# Designing a nanobody against a nitrilase-family protein

The target is a protein annotated as nitrilase/cyanide hydratase and apolipoprotein N-acyltransferase.

Target sequence: MKSDLSERGETFREFWTERHLATLTTVRPDGTPHVVAVGVTVDFATGIARVITFRSSKKARMIKEAGEKGIPVAACQIDGPRWSTLEGRAVLREDPESVRDAENRYAARYRQPKPNPERVVIEITVTRVLGNA

Starting nanobody, numbered sequentially along the chain: QVKLEESGGGSVQAGGSLRLSCAASGHTSNILAMGWFRQVPGKEREGVARIVTDSGGTWYADSVRDRFTISQDNAKNTVYLQMNSLKLEDTAIYYCTLELELNGNPFLYRKVWGQGTQVTVSS

The two are predicted to dock like this:
Amino acid sequence: MKSDLSERGETFREFWTERHLATLTTVRPDGTPHVVAVGVTVDFATGIARVITFRSSKKARMIKEAGEKGIPVAACQIDGPRWSTLEGRAVLREDPESVRDAENRYAARYRQPKPNPERVVIEITVTRVLGNA
Amino acid sequence: QVKLEESGGGSVQAGGSLRLSCAASGHTSNILAMGWFRQVPGKEREGVARIVTDSGGTWYADSVRDRFTISQDNAKNTVYLQMNSLKLEDTAIYYCTLELELNGNPFLYRKVWGQGTQVTVSS
Repeated sequence: MKSDLSERGETFREFWTERHLATLTTVRPDGTPHVVAVGVTVDFATGIARVITFRSSKKARMIKEAGEKGIPVAACQIDGPRWSTLEGRAVLREDPESVRDAENRYAARYRQPKPNPERVVIEITVTRVLGNA
Repeated sequence: QVKLEESGGGSVQAGGSLRLSCAASGHTSNILAMGWFRQVPGKEREGVARIVTDSGGTWYADSVRDRFTISQDNAKNTVYLQMNSLKLEDTAIYYCTLELELNGNPFLYRKVWGQGTQVTVSS
């Protein structure tokens, strides 16, 4: 259950803390890929990665429809020759406390997000890490 | 153009404290974050601390957590690194860094580096 992200080296933690563009990949019900740019925050002790988005987005709707089972997803960061992918299962969180927590984490990595009552959180339980970072 | 000027480096005995300052001047309206890296000769530069300017969110390397504190004075475009309980292994050249937003896109940025300031910790 718990990820081993806390045992990875400082280079890995630095890469996922510095400001970097990431992709989030999901698979549509018809088997085709869905890939969009996202901000990602990682809690290394718990192995949870978080993506804030809007309730109406395609990625949020697909994950909501899967309910508590969630869907497999991958988040990938690339910076020149460095890259890292977090694979896991995503569920959607809509409760205000989860949204506020994710917004605070996003602010610490990127910038203060604008207030938005339609914001929701994709929570990814990380099960596998790929990459050379 | 943006320029960074570091100050506050020097020599101190182990267990002591130093405070580094870094002032940004010039075109500073697009600063997203400021921070510090350090380099021991013969090793790669490593991140030390970072602060996101609008939220105040901070990050610290594990080796300095609980001993160093990053802070900012946004009116002066200045970042500080308070270094307490200094150890021999903290000896390094400390570089101020700054992240500038490009083209109005917060996911595109350029990193600017200061000239570096020497910190030497002796027993």

Every structure and outcome here is a model's prediction, and none has been checked by experiment.

## 1. D54T + S55V

With D54T + S55V, predicted affinity decreased, so the starting design remained the reference, our best so far. In its CDR2 loop, D54 lay against target R111 and hydrogen-bonded to the backbone of target Q112, while S55 bonded to the backbone of target A107. Valine has no hydroxyl to offer there, which may have mattered. The mutant could not be placed reliably on the target, so its own contacts are unknown.

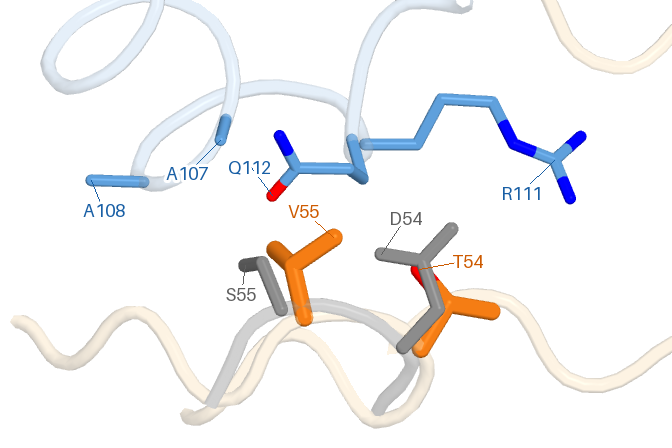
D54T + S55V overlaid on the reference pose near target A107, A108, R111 and Q112, with old side chains gray, new ones orange and target residues blue. Each close-up shows one of several predicted models, with close polar atoms joined by dashes; the text counts only contacts that most of the models share.

## 2. D54H + E101Q

D54H + E101Q was predicted to impair binding and was dropped. Binder E101, in CDR3, had formed a salt bridge with target R111, and binder D54 sat beside the same arginine. The swaps removed both negative charges, a plausible reason why no dependable pose emerged.

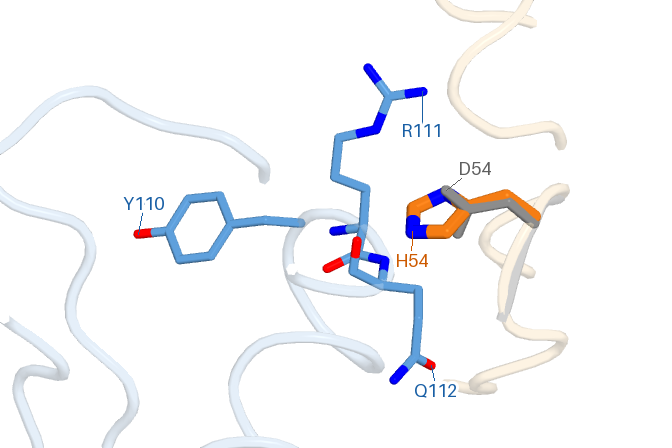
D54H overlaid on the reference pose, with target Y110, R111 and Q112.

## 3. G57V + P106E

Predicted affinity also fell with G57V + P106E, and the reference stood. Binder G57 only grazed target A108, while P106 in CDR3 rested on target R111 and made a backbone hydrogen bond to target R19. Glutamate might seem suited to those arginines, but the mutant's placement was uncertain. Replacing a flexible glycine and a rigid proline may have reshaped the loops.

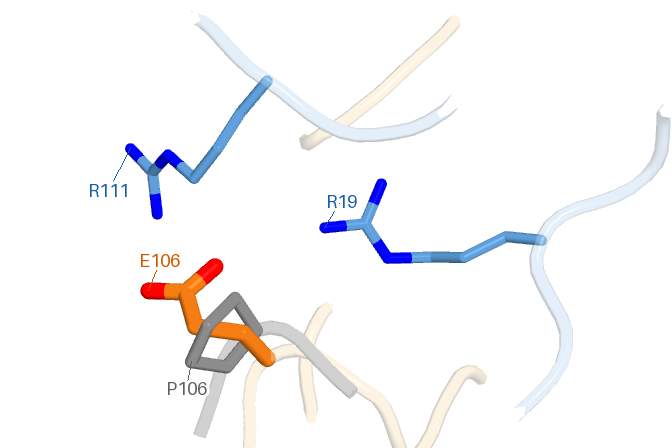
P106E overlaid on the reference pose, with target R19 and R111.

## 4. S55A + F107Y

The mutant S55A + F107Y was predicted to bind less well and was set aside. Binder S55 lost the hydroxyl that could bond to target A107, while binder F107, which had nestled against target L21 and Y110, gained one. Either losing a hydrogen bond or burying a polar group could be costly, and without a trustworthy pose we cannot tell which mattered.

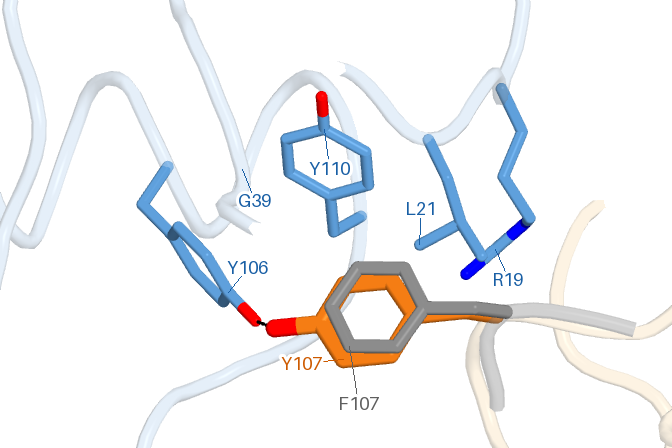
F107Y with target R19, L21, G39, Y106 and Y110.

## 5. Y109W + R110K

Y109W + R110K was predicted to improve binding greatly and became the reference. In CDR3, Y109 had leaned on target R19 and hydrogen-bonded to its backbone. Tryptophan kept both interactions and also reached target E18 and H20. Binder position 110 made no lasting contact as either arginine or lysine, so the larger ring is the likelier cause, although it was not tested alone.

The binder's framework contacts changed too. F37 now touched target E14, R45 formed a salt bridge with that glutamate, and E46 met target E10, while D62 lost its salt bridge to target R13.

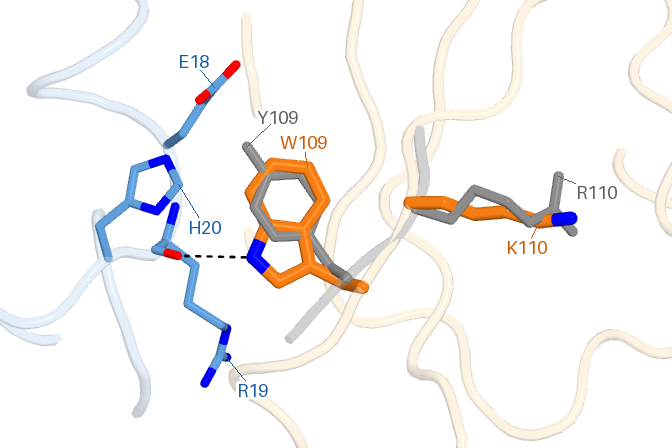
Y109W + R110K, with the old binder overlaid on the new pose near target E18, R19 and H20.

## 6. L32V + R50H

Predicted affinity increased with L32V + R50H, and both swaps were carried forward. Binder R50 had hydrogen-bonded to the backbone of target T17, A108 and R109, but it also held a positive charge near target R19. Histidine, smaller and mostly neutral, gave up those bonds and settled against target E18 and R19. Relief of the repulsion may have helped.

The whole pose shifted as well. In CDR1, V32 touched target R111 where leucine had touched R19, and binder A33 now lay against R19. Binder V52 met target Y110 and binder D54 packed against target Q112, while framework F37 and R45 let go of target E14. With so much movement, neither swap can take sole credit.

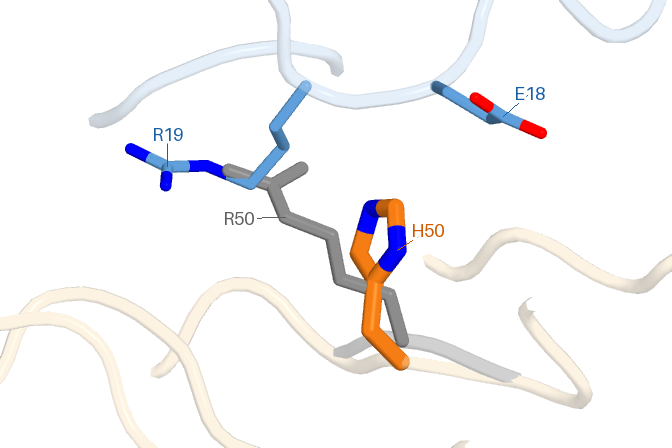
R50H, with the old binder overlaid on the new pose near target E18 and R19.

## 7. V52F + W59D

V52F + W59D sharply lowered predicted affinity and was discarded, with no reliable pose. In CDR2, V52 had fitted against target Y110 and R111, where phenylalanine may be too bulky. Binder W59 had covered target E14, T17 and E18, hydrogen-bonding to T17 and the E14 backbone. Aspartate would remove that broad surface and bring a negative charge toward the glutamates.

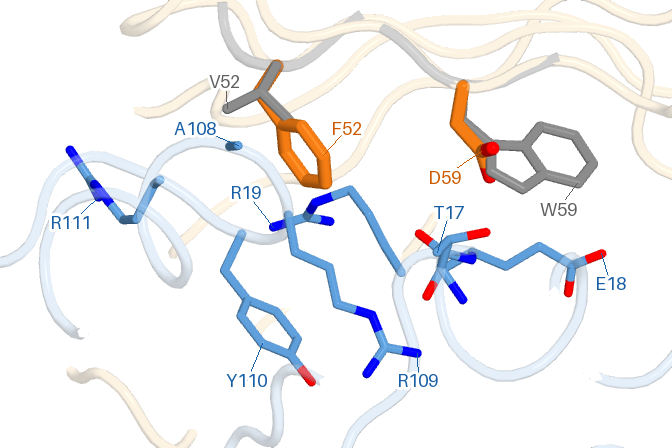
V52F + W59D overlaid on the reference pose, with target T17, E18, R19 and A108 to R111.

## 8. V52F + S55M

V52F + S55M was predicted to impair binding severely, leaving the reference unchanged. The model could not settle on a pose. Besides the possible crowding at target Y110, a long methionine replaced the small binder serine that bonded to target A107. Both swaps added bulk where CDR2 already lay close to the target.

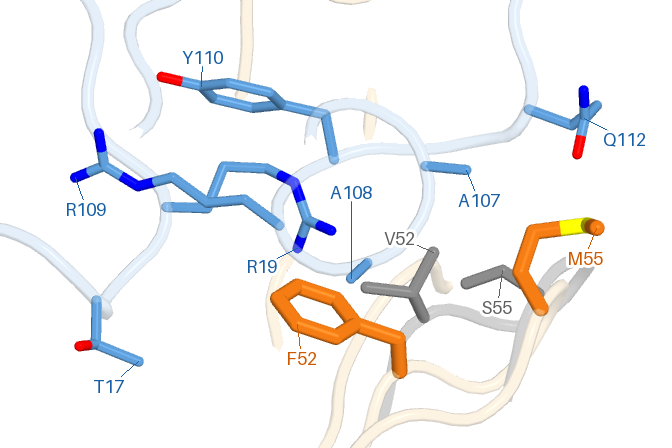
V52F + S55M with target T17, R19, A107 to Y110 and Q112.

## 9. D54S + W59F

D54S + W59F was predicted to improve binding, and this mutant became the reference. Binder S54 kept the hydrogen bond to the backbone of target Q112, but lost aspartate's packing and its salt bridge with target R111. Binder F59 still covered target E14, T17 and E18, without tryptophan's hydrogen bonds, and binder H50 lost touch with E18.

These losses do not explain the gain. They do suggest that neither the charge at binder position 54 nor the polar ring nitrogen at 59 was essential.

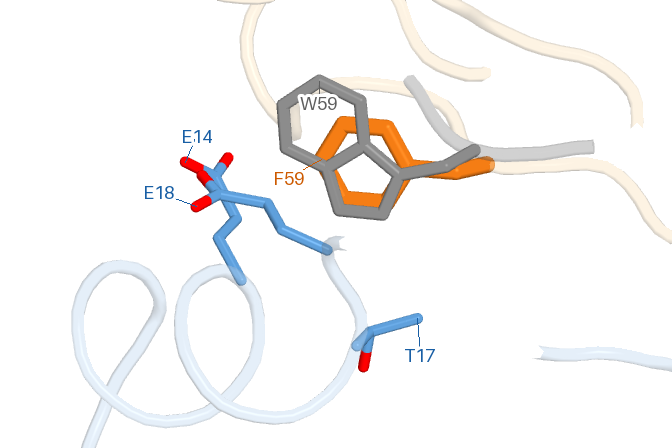
W59F with target E14, T17 and E18.

## 10. S54N + F107S

Predicted affinity dropped steeply with S54N + F107S, and neither swap was kept. By now binder F107 sat on a hydrophobic patch formed by target L21, A37 and V38, which serine would leave largely uncovered. Asparagine at binder position 54 might also have disturbed the bond to target Q112, but the pose was too uncertain to say.

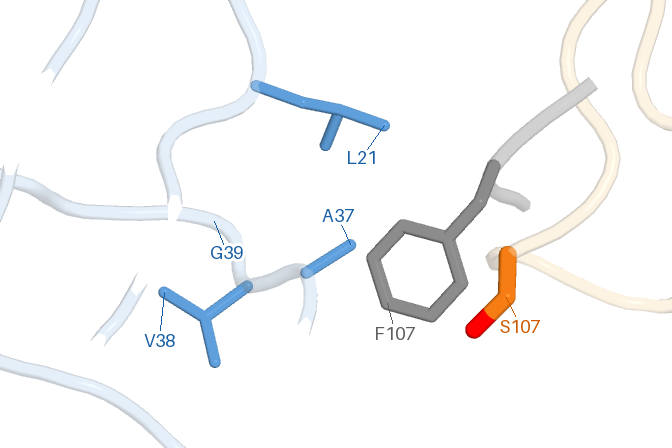
F107S with target L21, A37, V38 and G39.

## 11. V52F + I at 107 (F107I)

For V52F + F107I, the prediction was far weaker binding with no convincing pose, so the reference stayed. Isoleucine kept binder position 107 hydrophobic but replaced the flat ring on target L21, A37 and V38 with a branched chain. Shape may matter there, although V52F, beside target Y110, had already appeared in two unfavorable mutants and could account for the loss.

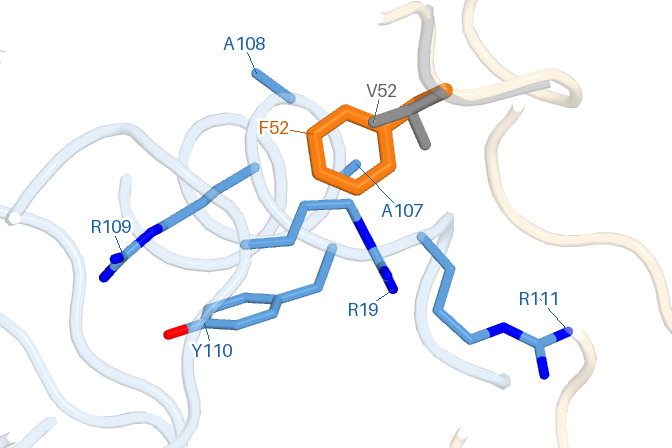
V52F overlaid on the reference pose, with target R19 and A107 to R111.

## 12. S55L + E99I

S55L + E99I was predicted to impair binding greatly and was dropped. Binder E99, in CDR3, had formed a salt bridge with target R19, and binder S55 still bonded to target A107. Hydrophobic side chains can make neither interaction, which may be why the mutant found no well-defined position.

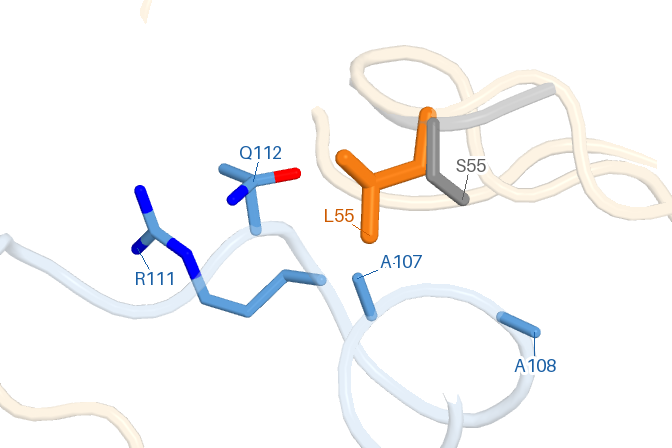
S55L overlaid on the reference pose, with target A107, A108, R111 and Q112.

## 13. S55D + G57P

A large decrease in predicted affinity followed S55D + G57P, and the reference held. Aspartate is polar, but unlike serine it cannot normally donate a hydrogen bond to a backbone carbonyl, the likely partner on target A107. Proline at binder position 57, near target A108, may also have strained CDR2. No dependable pose was available to check either idea.

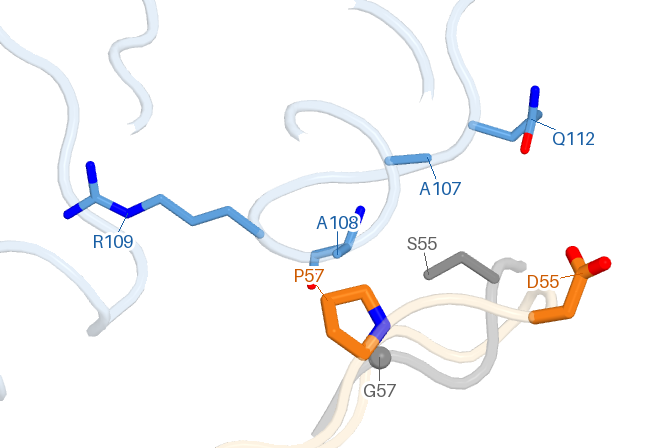
S55D + G57P overlaid on the reference pose, with target A107, A108, R109 and Q112.

## 14. E101R + G104P

With E101R + G104P, predicted binding was much weaker and the pose unresolved, so the mutant was rejected. Binder E101 had lain along target R111 and paired with its charge, and arginine would turn that attraction into repulsion. Binder G104 had no persistent target contact, but proline there could have altered the shape of CDR3.

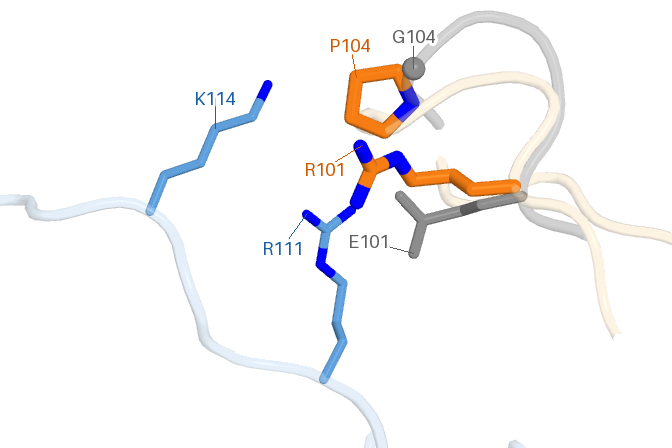
E101R + G104P overlaid on the reference pose, with target R111 and K114.

## 15. E99G + E101L

Predicted affinity decreased markedly with E99G + E101L, which was not carried forward. The swaps removed the binder glutamates that paired with target R19 and R111. Leucine might still lie along an arginine, but it cannot balance the charge. The model gave no reliable placement, consistent with at least one of these salt bridges being important.

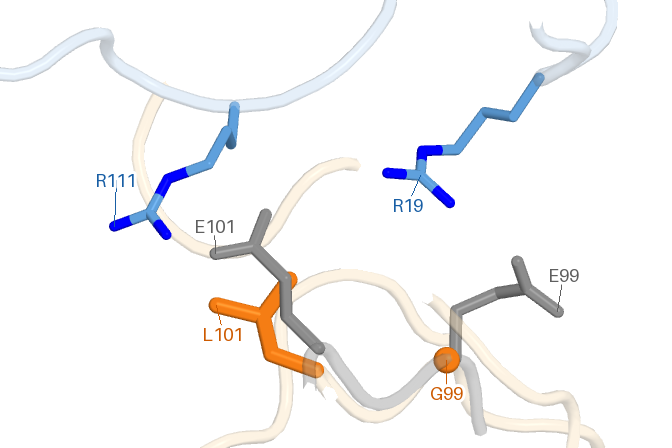
E99G + E101L overlaid on the reference pose, with target R19 and R111.

## 16. V52L + F107M

V52L + F107M was predicted to impair binding heavily, and the reference was retained. Both swaps preserved hydrophobic character, yet the pose became uncertain. Leucine is larger than the binder valine that met target Y110, and methionine is more flexible than the ring that covered target L21, A37 and V38. At one or both sites, fit probably mattered as well as hydrophobicity.

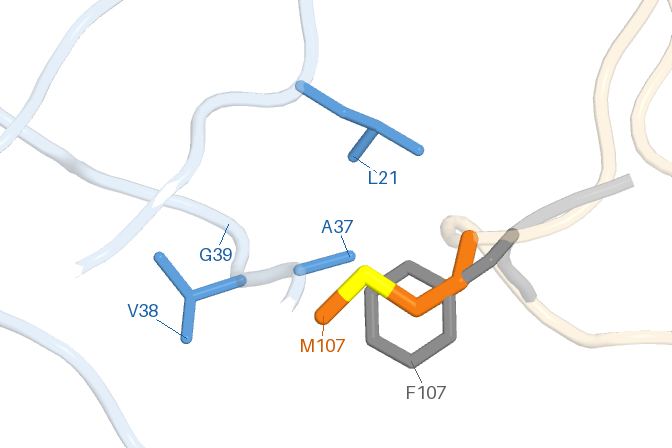
F107M with target L21, A37, V38 and G39.

## What this target wants from a binder

The best design was mutant 9, which carried L32V + R50H + D54S + W59F + Y109W + R110K. Its interface was modelled with confidence, and its predicted affinity was far higher than that of the starting nanobody.

Final sequence: QVKLEESGGGSVQAGGSLRLSCAASGHTSNIVAMGWFRQVPGKEREGVAHIVTSSGGTFYADSVRDRFTISQDNAKNTVYLQMNSLKLEDTAIYYCTLELELNGNPFLWKKVWGQGTQVTVSS

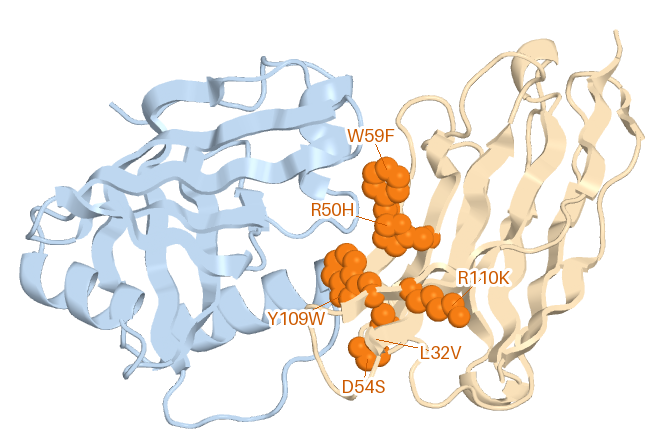
The final complex, with the target pale blue, the binder pale orange and side chains that differ from the start shown as orange spheres.

Because swaps always came in pairs, the preferences at individual positions are inferences. In CDR3, the predictions favor glutamates at 99 and 101 to pair with target R19 and R111. They also favor aromatic rings: F107 on target L21, A37 and V38, and W109, which in the final design spanned target R19, H20, L21 and Y110.

In CDR2, they favor compact side chains, with V52 against target Y110, and S54 and S55 bonding to the backbone of target Q112 and A107, respectively. Nearby, binder G57 is best kept, and F59 supplies a ring to cover target E14, T17 and E18. Binder H50 and A33 suit the space around target R19, and binder V32 rests on target R111.

The predictions argue against positive charge beside those two arginines, an acid at binder position 59, extra bulk at 52, and prolines in place of the loop glycines. Every mutant that replaced binder S55, E99, E101 or F107 was predicted to bind less well, even when the swap looked conservative.